# Swaps in a minibinder against a BREX system protein

The target was the BREX system ATP-binding domain-containing protein from Klebsiella pneumoniae.

Target sequence: RRIHSSGGQARNLYSELMKNMSTRNKPDGNALLSVVERFVTEARKEADTDGSEVSSVIHKRLAALSDMVGGYDFAKVIDAFWRGHEQDNETLKSNAIRWLRGEYTTKTDARHDLDVRTIISDASFYDSLKLMSLFVRQAGYAVLLVSLDE

Starting binder: EKLKLYASDDPSEKSPEALVADSLAGNGNLDEDEERALEKVSDEDEKERVKKIFSIFKRALSGQ

A model of the two together, with the target as the first chain:
């Protein structure tokens, strides 16, 4: 078996992608927070219209993700971001974004901070990218483009 | 070689990057997603870009 720095390569690529994610309003990167905020804003509008709880709308909108690898915890993290907003808890909001960026390296810290059981890992790299691609659409964007910068 | 993500508001995007994005949103695995994206591209330079993107995913998953 090849001896090489094998741990964290896919997770590092994932983390780099999330850190460099851009939008029209954030062309230089670091737009993940804006995407999550847009999703939560749309969930709040729906909840207001329906007379329902925002957390219920979040889990309803993300129900399709819950059947995907890692989707259950992904949805819990988005809900944690909302709870952080509701409680004026910037630490909780920040931790939710850190998890989504693949910055947690231990399940223990993720459980402590966010009450989730998993982290984004090398093995879940591609599944996590698919989750984010679908989540971006749920946030009201048309598509999450993947481009090669040579 | 560096991959970048862009969350676009434009539903009419017709680039190789949009074809990769469409494949990611599907139910396929990595190989199926690559095949699906390539089937929608006729230009050889665009096919090369799609292949390069998927090769980076494959290397990351293999631990290289």
């Amino acid at each position: 078996r090849r001896i090489h720095s094998s741990g964290g390569q896919a997770r590092n690529l994932y983390s780099e992608l999330m850190k460099n994610m851009s939008t029209r309003n954030k062309p230089d990167g670091n737009a993940l927070l804006s995407v999550v905020e847009r999703f939560v804003t749309e969930a709040r509008k729906e909840a207001d219209t329906d007379g329902s709880e925002v957390s219920s709308v979040i889990h309803k909108r993300l129900a399709a993700l819950s059947d995907m690898v890692g989707g259950y915890d992904f949805a819990k993290v988005i809900d944690a971001f909302w709870r952080g907003h509701e409680q004026d808890n910037e630490t909780l909001k920040s931790n939710a974004i850190r998890w989504l960026r693949g910055e947690y390296t231990t399940k223990t810290d993720a459980r402590h901070d966010l009450d989730v059981r998993t982290i984004i890992s090398d093995a879940s790299f591609y599944d996590s990218l698919k989750l984010m691609s679908l989540f971006v659409r749920q946030a009201g964007y048309a598509v999450l483009l993947v481009s090669l910068d040579e | 070689e560096k991959l970048k993500l862009y969350a676009s508001d434009d539903p009419s995007e017709k680039s190789p990057e949009a074809l990769v994005a469409d494949s990611l949103a599907g139910n396929g695995n990595l190989d199926e997603d690559e095949e699906r994206a390539l089937e929608k591209v006729s230009d050889e330079d665009e096919k090369e870009r799609v292949k390069k993107i998927f090769s980076i995913f494959k290397r990351a998953l293999s631990g290289q």

All structures and outcomes here were predicted by computer, and none was measured.

## Step 1: E13D, F54I

In the starting binder, the first parent, loop residue E13 rested against target L145, while F54 in helix 3 grazed target Y126. Predicted binding was greatly reduced. D13 only brushed target V143 and L145, and I54 had no stable contact. Shortening residue 13 may have cost packing, though the swaps were not separated.

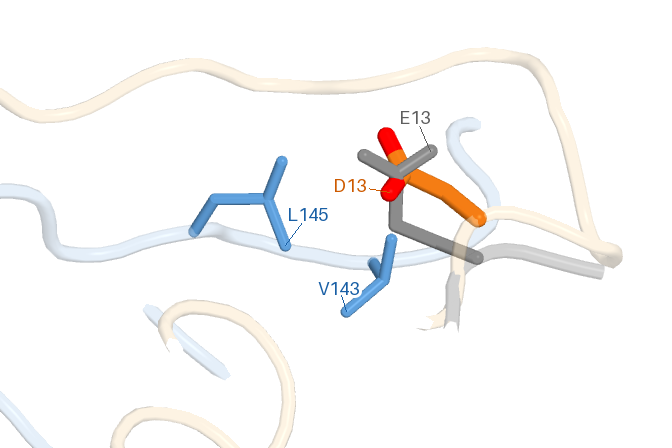
E13D beside target V143 and L145, with the old side chain gray, the new one orange and target residues blue. Dashes in these pictures mark polar contacts in a single prediction; the description keeps to bonds found in a majority of the models.

## Step 2: D22L, L30F

Binder D22 in helix 1 formed a salt bridge with target R137, and L30 in helix 2 touched target Y126. The variant ranked lower. F30 still met that tyrosine, but L22 found no steady partner, so the lost charge pair was a plausible cause.

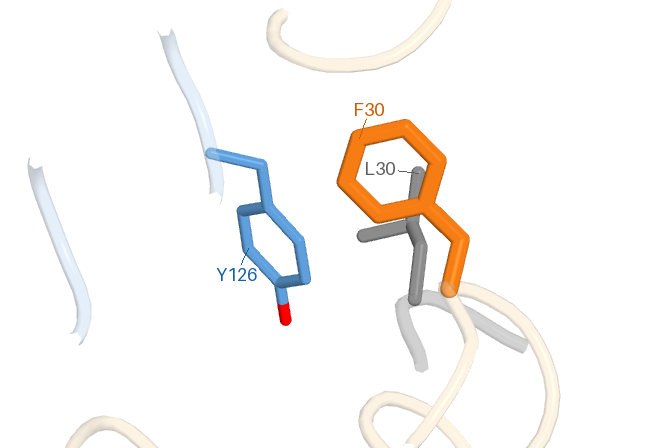
L30F next to target Y126.

## Step 3: A60K, Q64N

Binder A60 in helix 3 sat against target A10 and F125, and terminal Q64 skimmed target Q9. The pair came out far behind in the prediction. K60 touched target L13 instead, while N64 changed little. A long, charged side chain probably fitted poorly where a methyl group had rested.

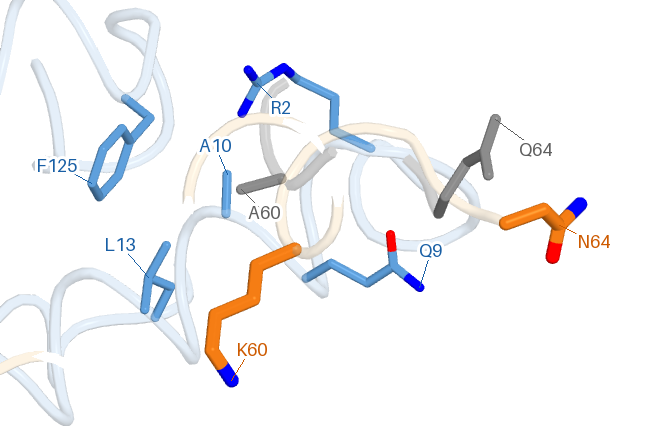
A60K and Q64N near target Q9, A10, L13 and F125.

## Step 4: A25S, F57V

Binder A25 in helix 1 lay loosely beside target S133, L134 and R137, while F57 in helix 3 pressed against target F125, Y126 and L129. This design was predicted to bind worse. S25 gained a hydrogen bond to target R137, but V57 fell short of target L129. Losing the ring may have outweighed the new bond.

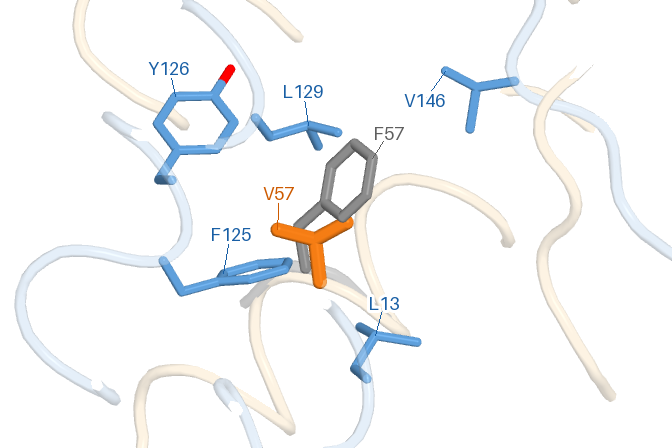
F57V among target F125, Y126 and L129.

## Step 5: K4L, L30P

On the binder's strand, K4 paired its backbone with target S147 and formed a salt bridge with target D149. Binder L30 leaned on target Y126. Predicted binding was improved, and this design became the parent.

L4 touched target N20 and L148 and paired with target V146, while P30 kept the tyrosine contact. Binder K2 changed backbone partner from target D149 to L148, so the strand pairing had slipped by one residue. Nonpolar packing by leucine or stiffening by proline could have helped, but neither was tested alone.

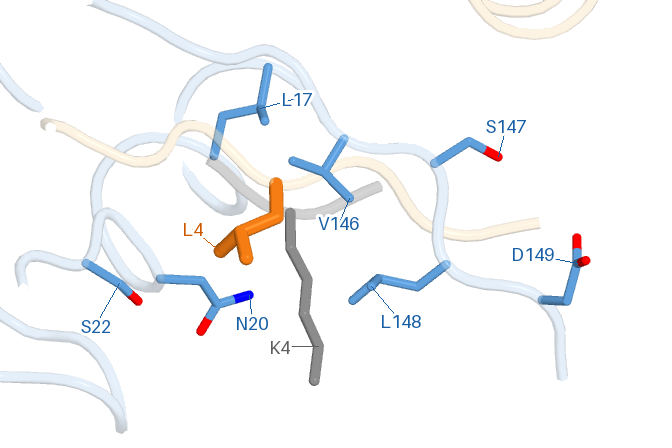
K4L with target N20 and V146 through D149.

## Step 6: L4Y, A21V, L24Y, L61A

Binder L4 contacted target N20 and L148. In helix 1, A21 met target R137, V143 and L145, and L24 met target Y126, L129 and K130. Binder L61 in helix 3 also touched Y126. The variant ranked far lower.

The binder shifted, with Y4 against target D149 and V21 against target S133, L144 and V146. Y24 and A61 made only glancing contacts, suggesting a loosened grip around target Y126.

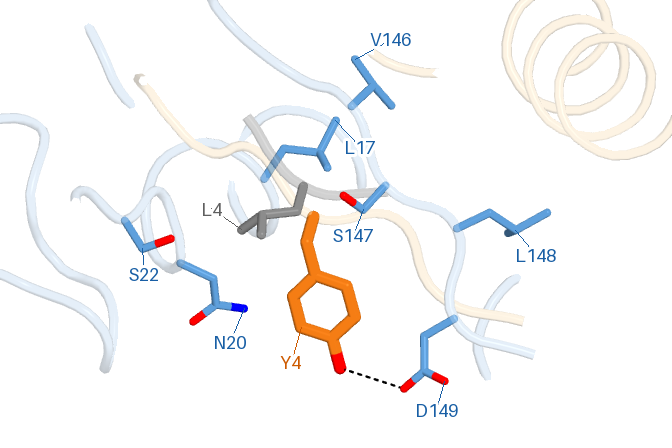
L4Y beside target N20, S147, L148 and D149.

## Step 7: L4A, E13A, E17G, D33E

Binder L4 lay against target N20 and L148, E13 against target L144, and E17 in helix 1 along target L144 to V146. D33 in helix 2 bonded to target Y126 and K130. Predicted binding was sharply reduced.

E33 preserved its bonds, but A4 and G17 kept only backbone pairing, and A13 lost steady contact. Stripping side chains from around the target's strand was the likely cost.

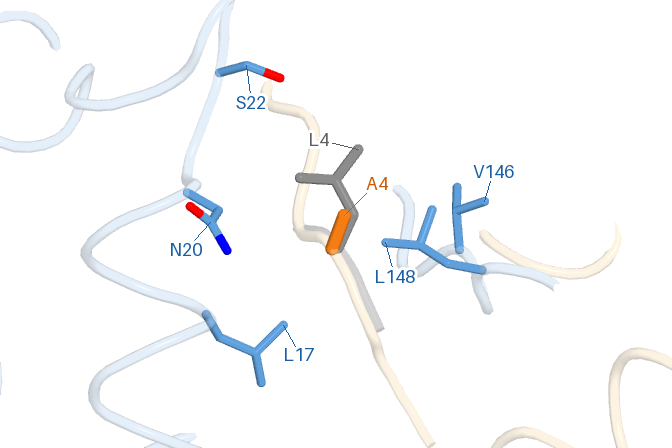
L4A near target N20, V146 and L148.

## Step 8: A7S, K52H

Binder strand residue A7 paired with target S22 and touched target Y141, while K52 in helix 3 formed a salt bridge with target D149. The design was predicted to bind much worse. In a shifted pose, S7 kept the same partners, but H52 merely grazed target L148. Histidine, being mostly neutral, was probably a poor substitute in the charge pair.

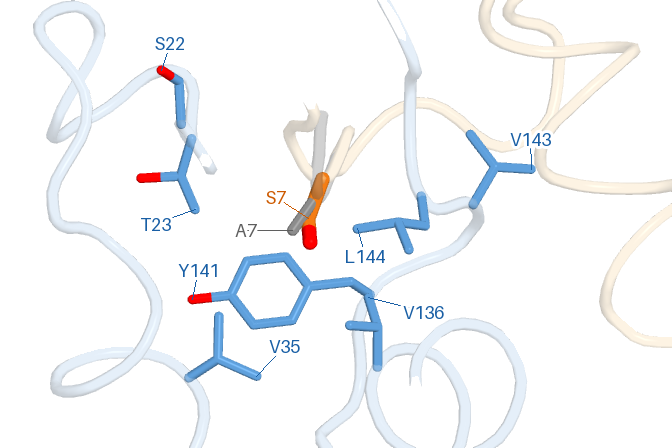
A7S with target S22, V136 and Y141.

## Step 9: Y6R, V20L, A21K, I53V

Binder strand residue Y6 lay against target S22, T23 and L144 and hydrogen-bonded to the backbone of target R24. Binder V20 and A21 touched target L145, which I53 in helix 3 only brushed. This set fell far behind in the prediction.

R6 retained only backbone pairing. L20 met target V146, K21 stayed on target V143 and L145, and V53 remained peripheral. The missing aromatic ring was one plausible cause.

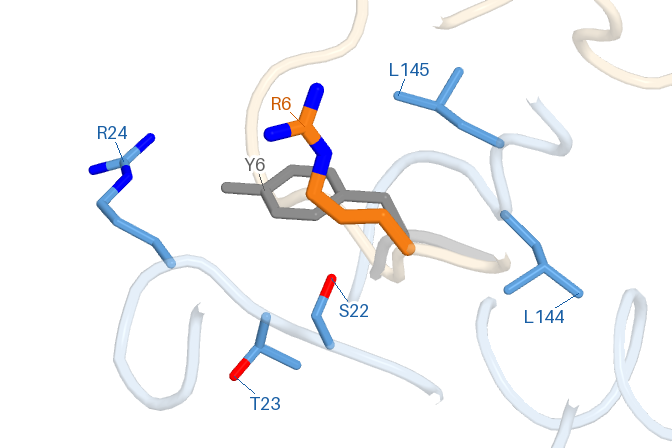
Y6R alongside target S22, T23, R24 and L144.

## Step 10: L5M, E13S, P30R, I53V

Binder strand residue L5 nestled among target M21, V143 and L145. E13 touched target L144, P30 touched target Y126, and I53 made slight contact. The result ranked far below the parent.

M5 reached a broad nonpolar patch including target L17 and M18, R30 stayed on the tyrosine, V53 met target L148, and S13 disengaged. Shortening residue 13 again accompanied a large loss, though the contacts did not clearly explain its size.

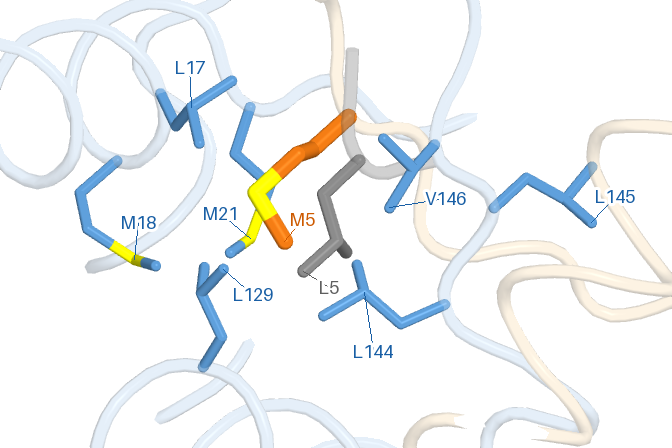
L5M among target L17, M18, M21 and V146.

## Step 11: E17L, A21M, L24Q, F57V

Binder E17 and A21 lined the target strand around L145, while L24 and F57 shared target Y126 and L129. Predicted binding was reduced. The pose moved, bringing binder L17 to target Y126, L129 and V146, and binder M21 to target M68 and K130. Q24 lost steady contact and V57 kept only the tyrosine, so the new packing apparently failed to replace the old.

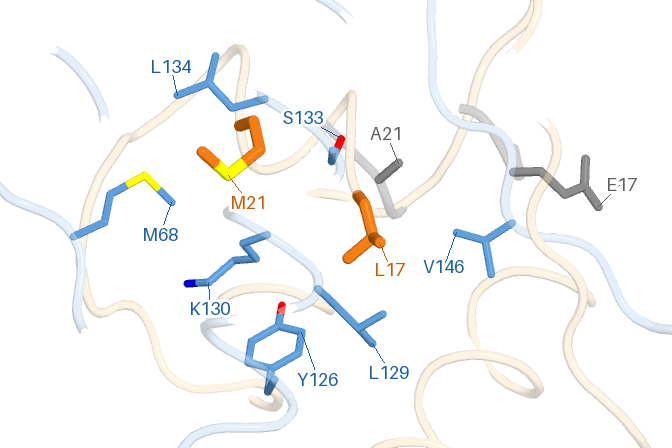
E17L and A21M near target M68, Y126, L129 and K130, with the old binder laid onto the new pose.

## Step 12: K2R, N27P

Binder K2 paired its backbone with target L148, and loop residue N27 skimmed target K130. Predicted binding was essentially unchanged, and the parent was kept. R2 paired with target D149 and added a salt bridge to it, while P27 stayed marginal. Contacts lost as the strand slipped back may have offset that bridge.

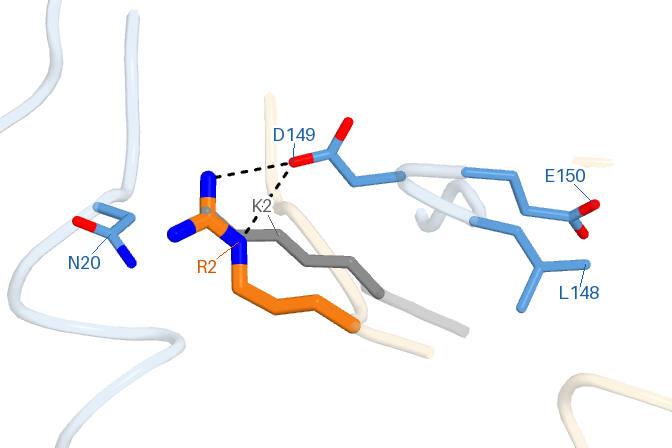
K2R beside target L148, D149 and E150.

## Step 13: E13M, A21Q, F54Y, F57G

Binder E13 and A21 touched the target strand at V143 to L145, F54 grazed target Y126, and F57 covered target F125, Y126 and L129. The variant ranked far lower. It could not be placed reliably, so no new contacts could be read. Glycine at 57 may have both removed packing and weakened helix 3.

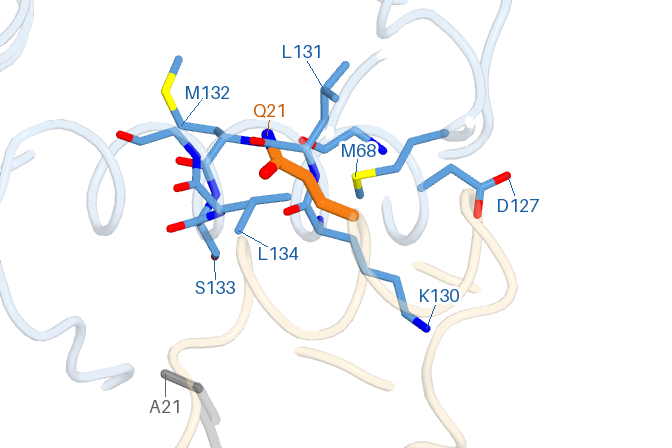
A21Q laid onto the parent's pose, near target M68, K130, S133 and L134.

## Step 14: E17Q, A60R

Binder E17 ran along target L144 to V146, and A60 lightly touched target L13 and F125. The pair was predicted to bind far worse. Q17 kept the same contacts, while R60 met target L13 and formed a salt bridge with target E16. As with lysine in step 3, bulk or charge at 60 was the likelier problem.

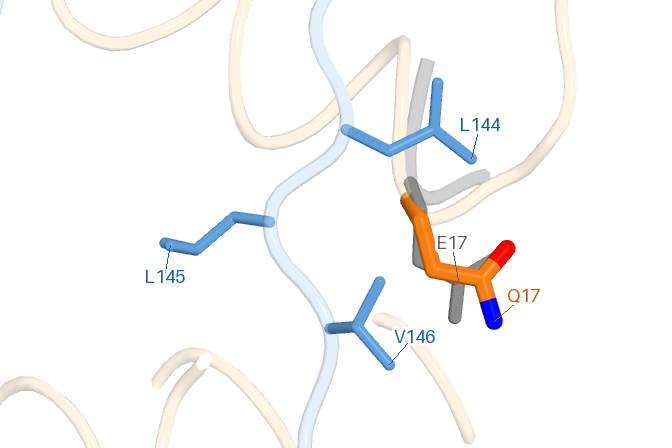
E17Q against target L144, L145 and V146.

## Step 15: G28E, P30D

The backbone of binder loop residue G28 hydrogen-bonded to target K130, and P30 rested on target Y126. The design came out behind in the prediction. Both contacts survived and so did not explain the loss. Glycine and proline may have suited the turn into helix 2 better.

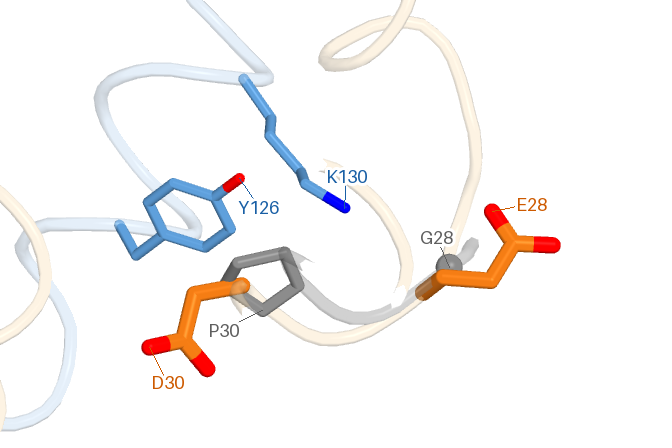
G28E and P30D with target Y126 and K130.

## Step 16: K2F, E17I, A21E, L61I

Binder K2 paired with target L148, E17 and A21 flanked target L145, and L61 touched target Y126. Predicted binding was strongly reduced. F2 paired with target D149, and I61 kept the tyrosine. I17 lost backbone pairing, and E21 traded its packing for a salt bridge with target R137. Helix 1 had probably loosened from the target strand.

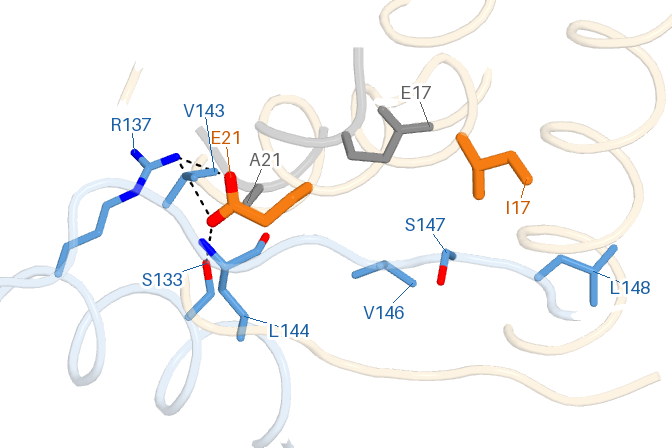
A21E and E17I near target R137, V143 and V146.

## Step 17: L5Y, A21G

Binder L5 and A21 both touched target V143 and L145, with L5 also meeting target M21. The variant ranked about level with the parent, which stayed. Y5 spread over target L17, M18, M21, L129, M132, L144 and V146, and G21 made a backbone hydrogen bond to target S133. The cost of burying a hydroxyl, or of glycine in a helix, may have cancelled the wider packing.

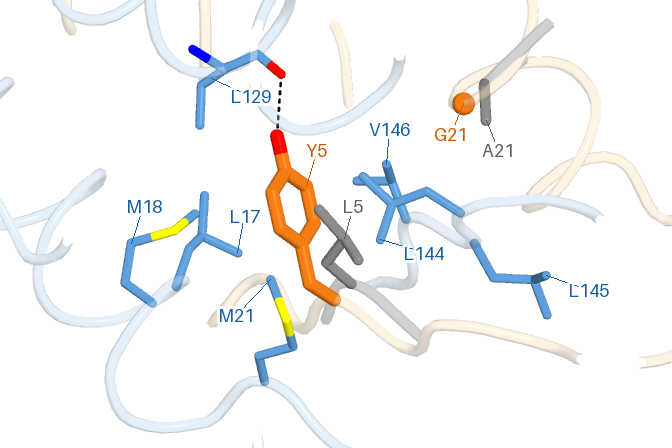
L5Y and A21G, with target L17, M18, M21 and L129.

## Step 18: L5F, A21G, K52R, L61I

Binder L5 and A21 again started against target V143 and L145, K52 bridged to target D149, and L61 touched target Y126. This design came out ahead in the prediction, and all four swaps were kept.

F5 settled among target L17, M18, M21, L129, L144 and V146, and G21 bonded to target S133. R52 touched target L148 and bridged to target E150, while I61 added target F125. Phenylalanine may have suited the nonpolar pocket better than tyrosine, but the swaps at 52 and 61 could equally explain the gain over step 17.

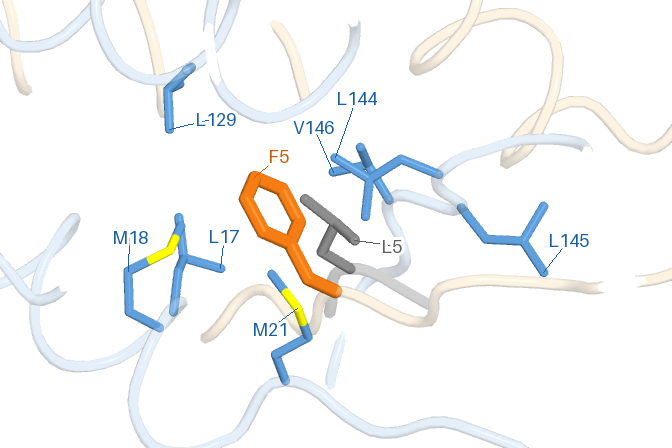
L5F among target L17, M18, M21, L129 and V146.

## The final design

The best design came from step 18 and carried K4L, L5F, A21G, L30P, K52R and L61I. It ranked far higher than the start, and its interface was modelled with confidence.

Final sequence: EKLLFYASDDPSEKSPEALVGDSLAGNGNPDEDEERALEKVSDEDEKERVKRIFSIFKRAISGQ

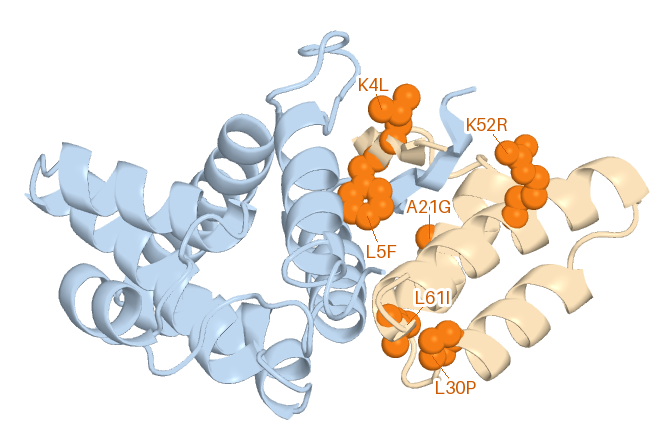
The final complex, with the target pale blue, the binder pale orange and side chains changed from the start as orange spheres.

## What the predictions favored

The predictions favored a binder strand, residues 2 to 8, whose backbone paired with target S22 and the target strand from A142 to D149. The best version had leucine at 4, phenylalanine at 5 in the nonpolar pocket around target M18 and M21, tyrosine at 6 and alanine at 7. Glutamates at binder 13 and 17 lay along the target strand, apparently useful for their reach. Position 21 was best kept small, since every larger residue came in a lower-ranked design, though always with other swaps.

Around target F125, Y126 and L129, the favored binder residues were nonpolar: L24, P30, an aromatic F57, a small A60, and leucine or isoleucine at 61. Salt bridges joined binder D9, D22, D33 and R52 to target R38, R137, K130 and E150, respectively.

The changes to avoid, all inferred from combined swaps, were shortening binder residue 13, removing the ring at 6 or 57, placing a long basic residue at 60, and giving up the charge at 22 or 52. A new salt bridge was no guarantee of better predicted binding, particularly where packing was lost along with it.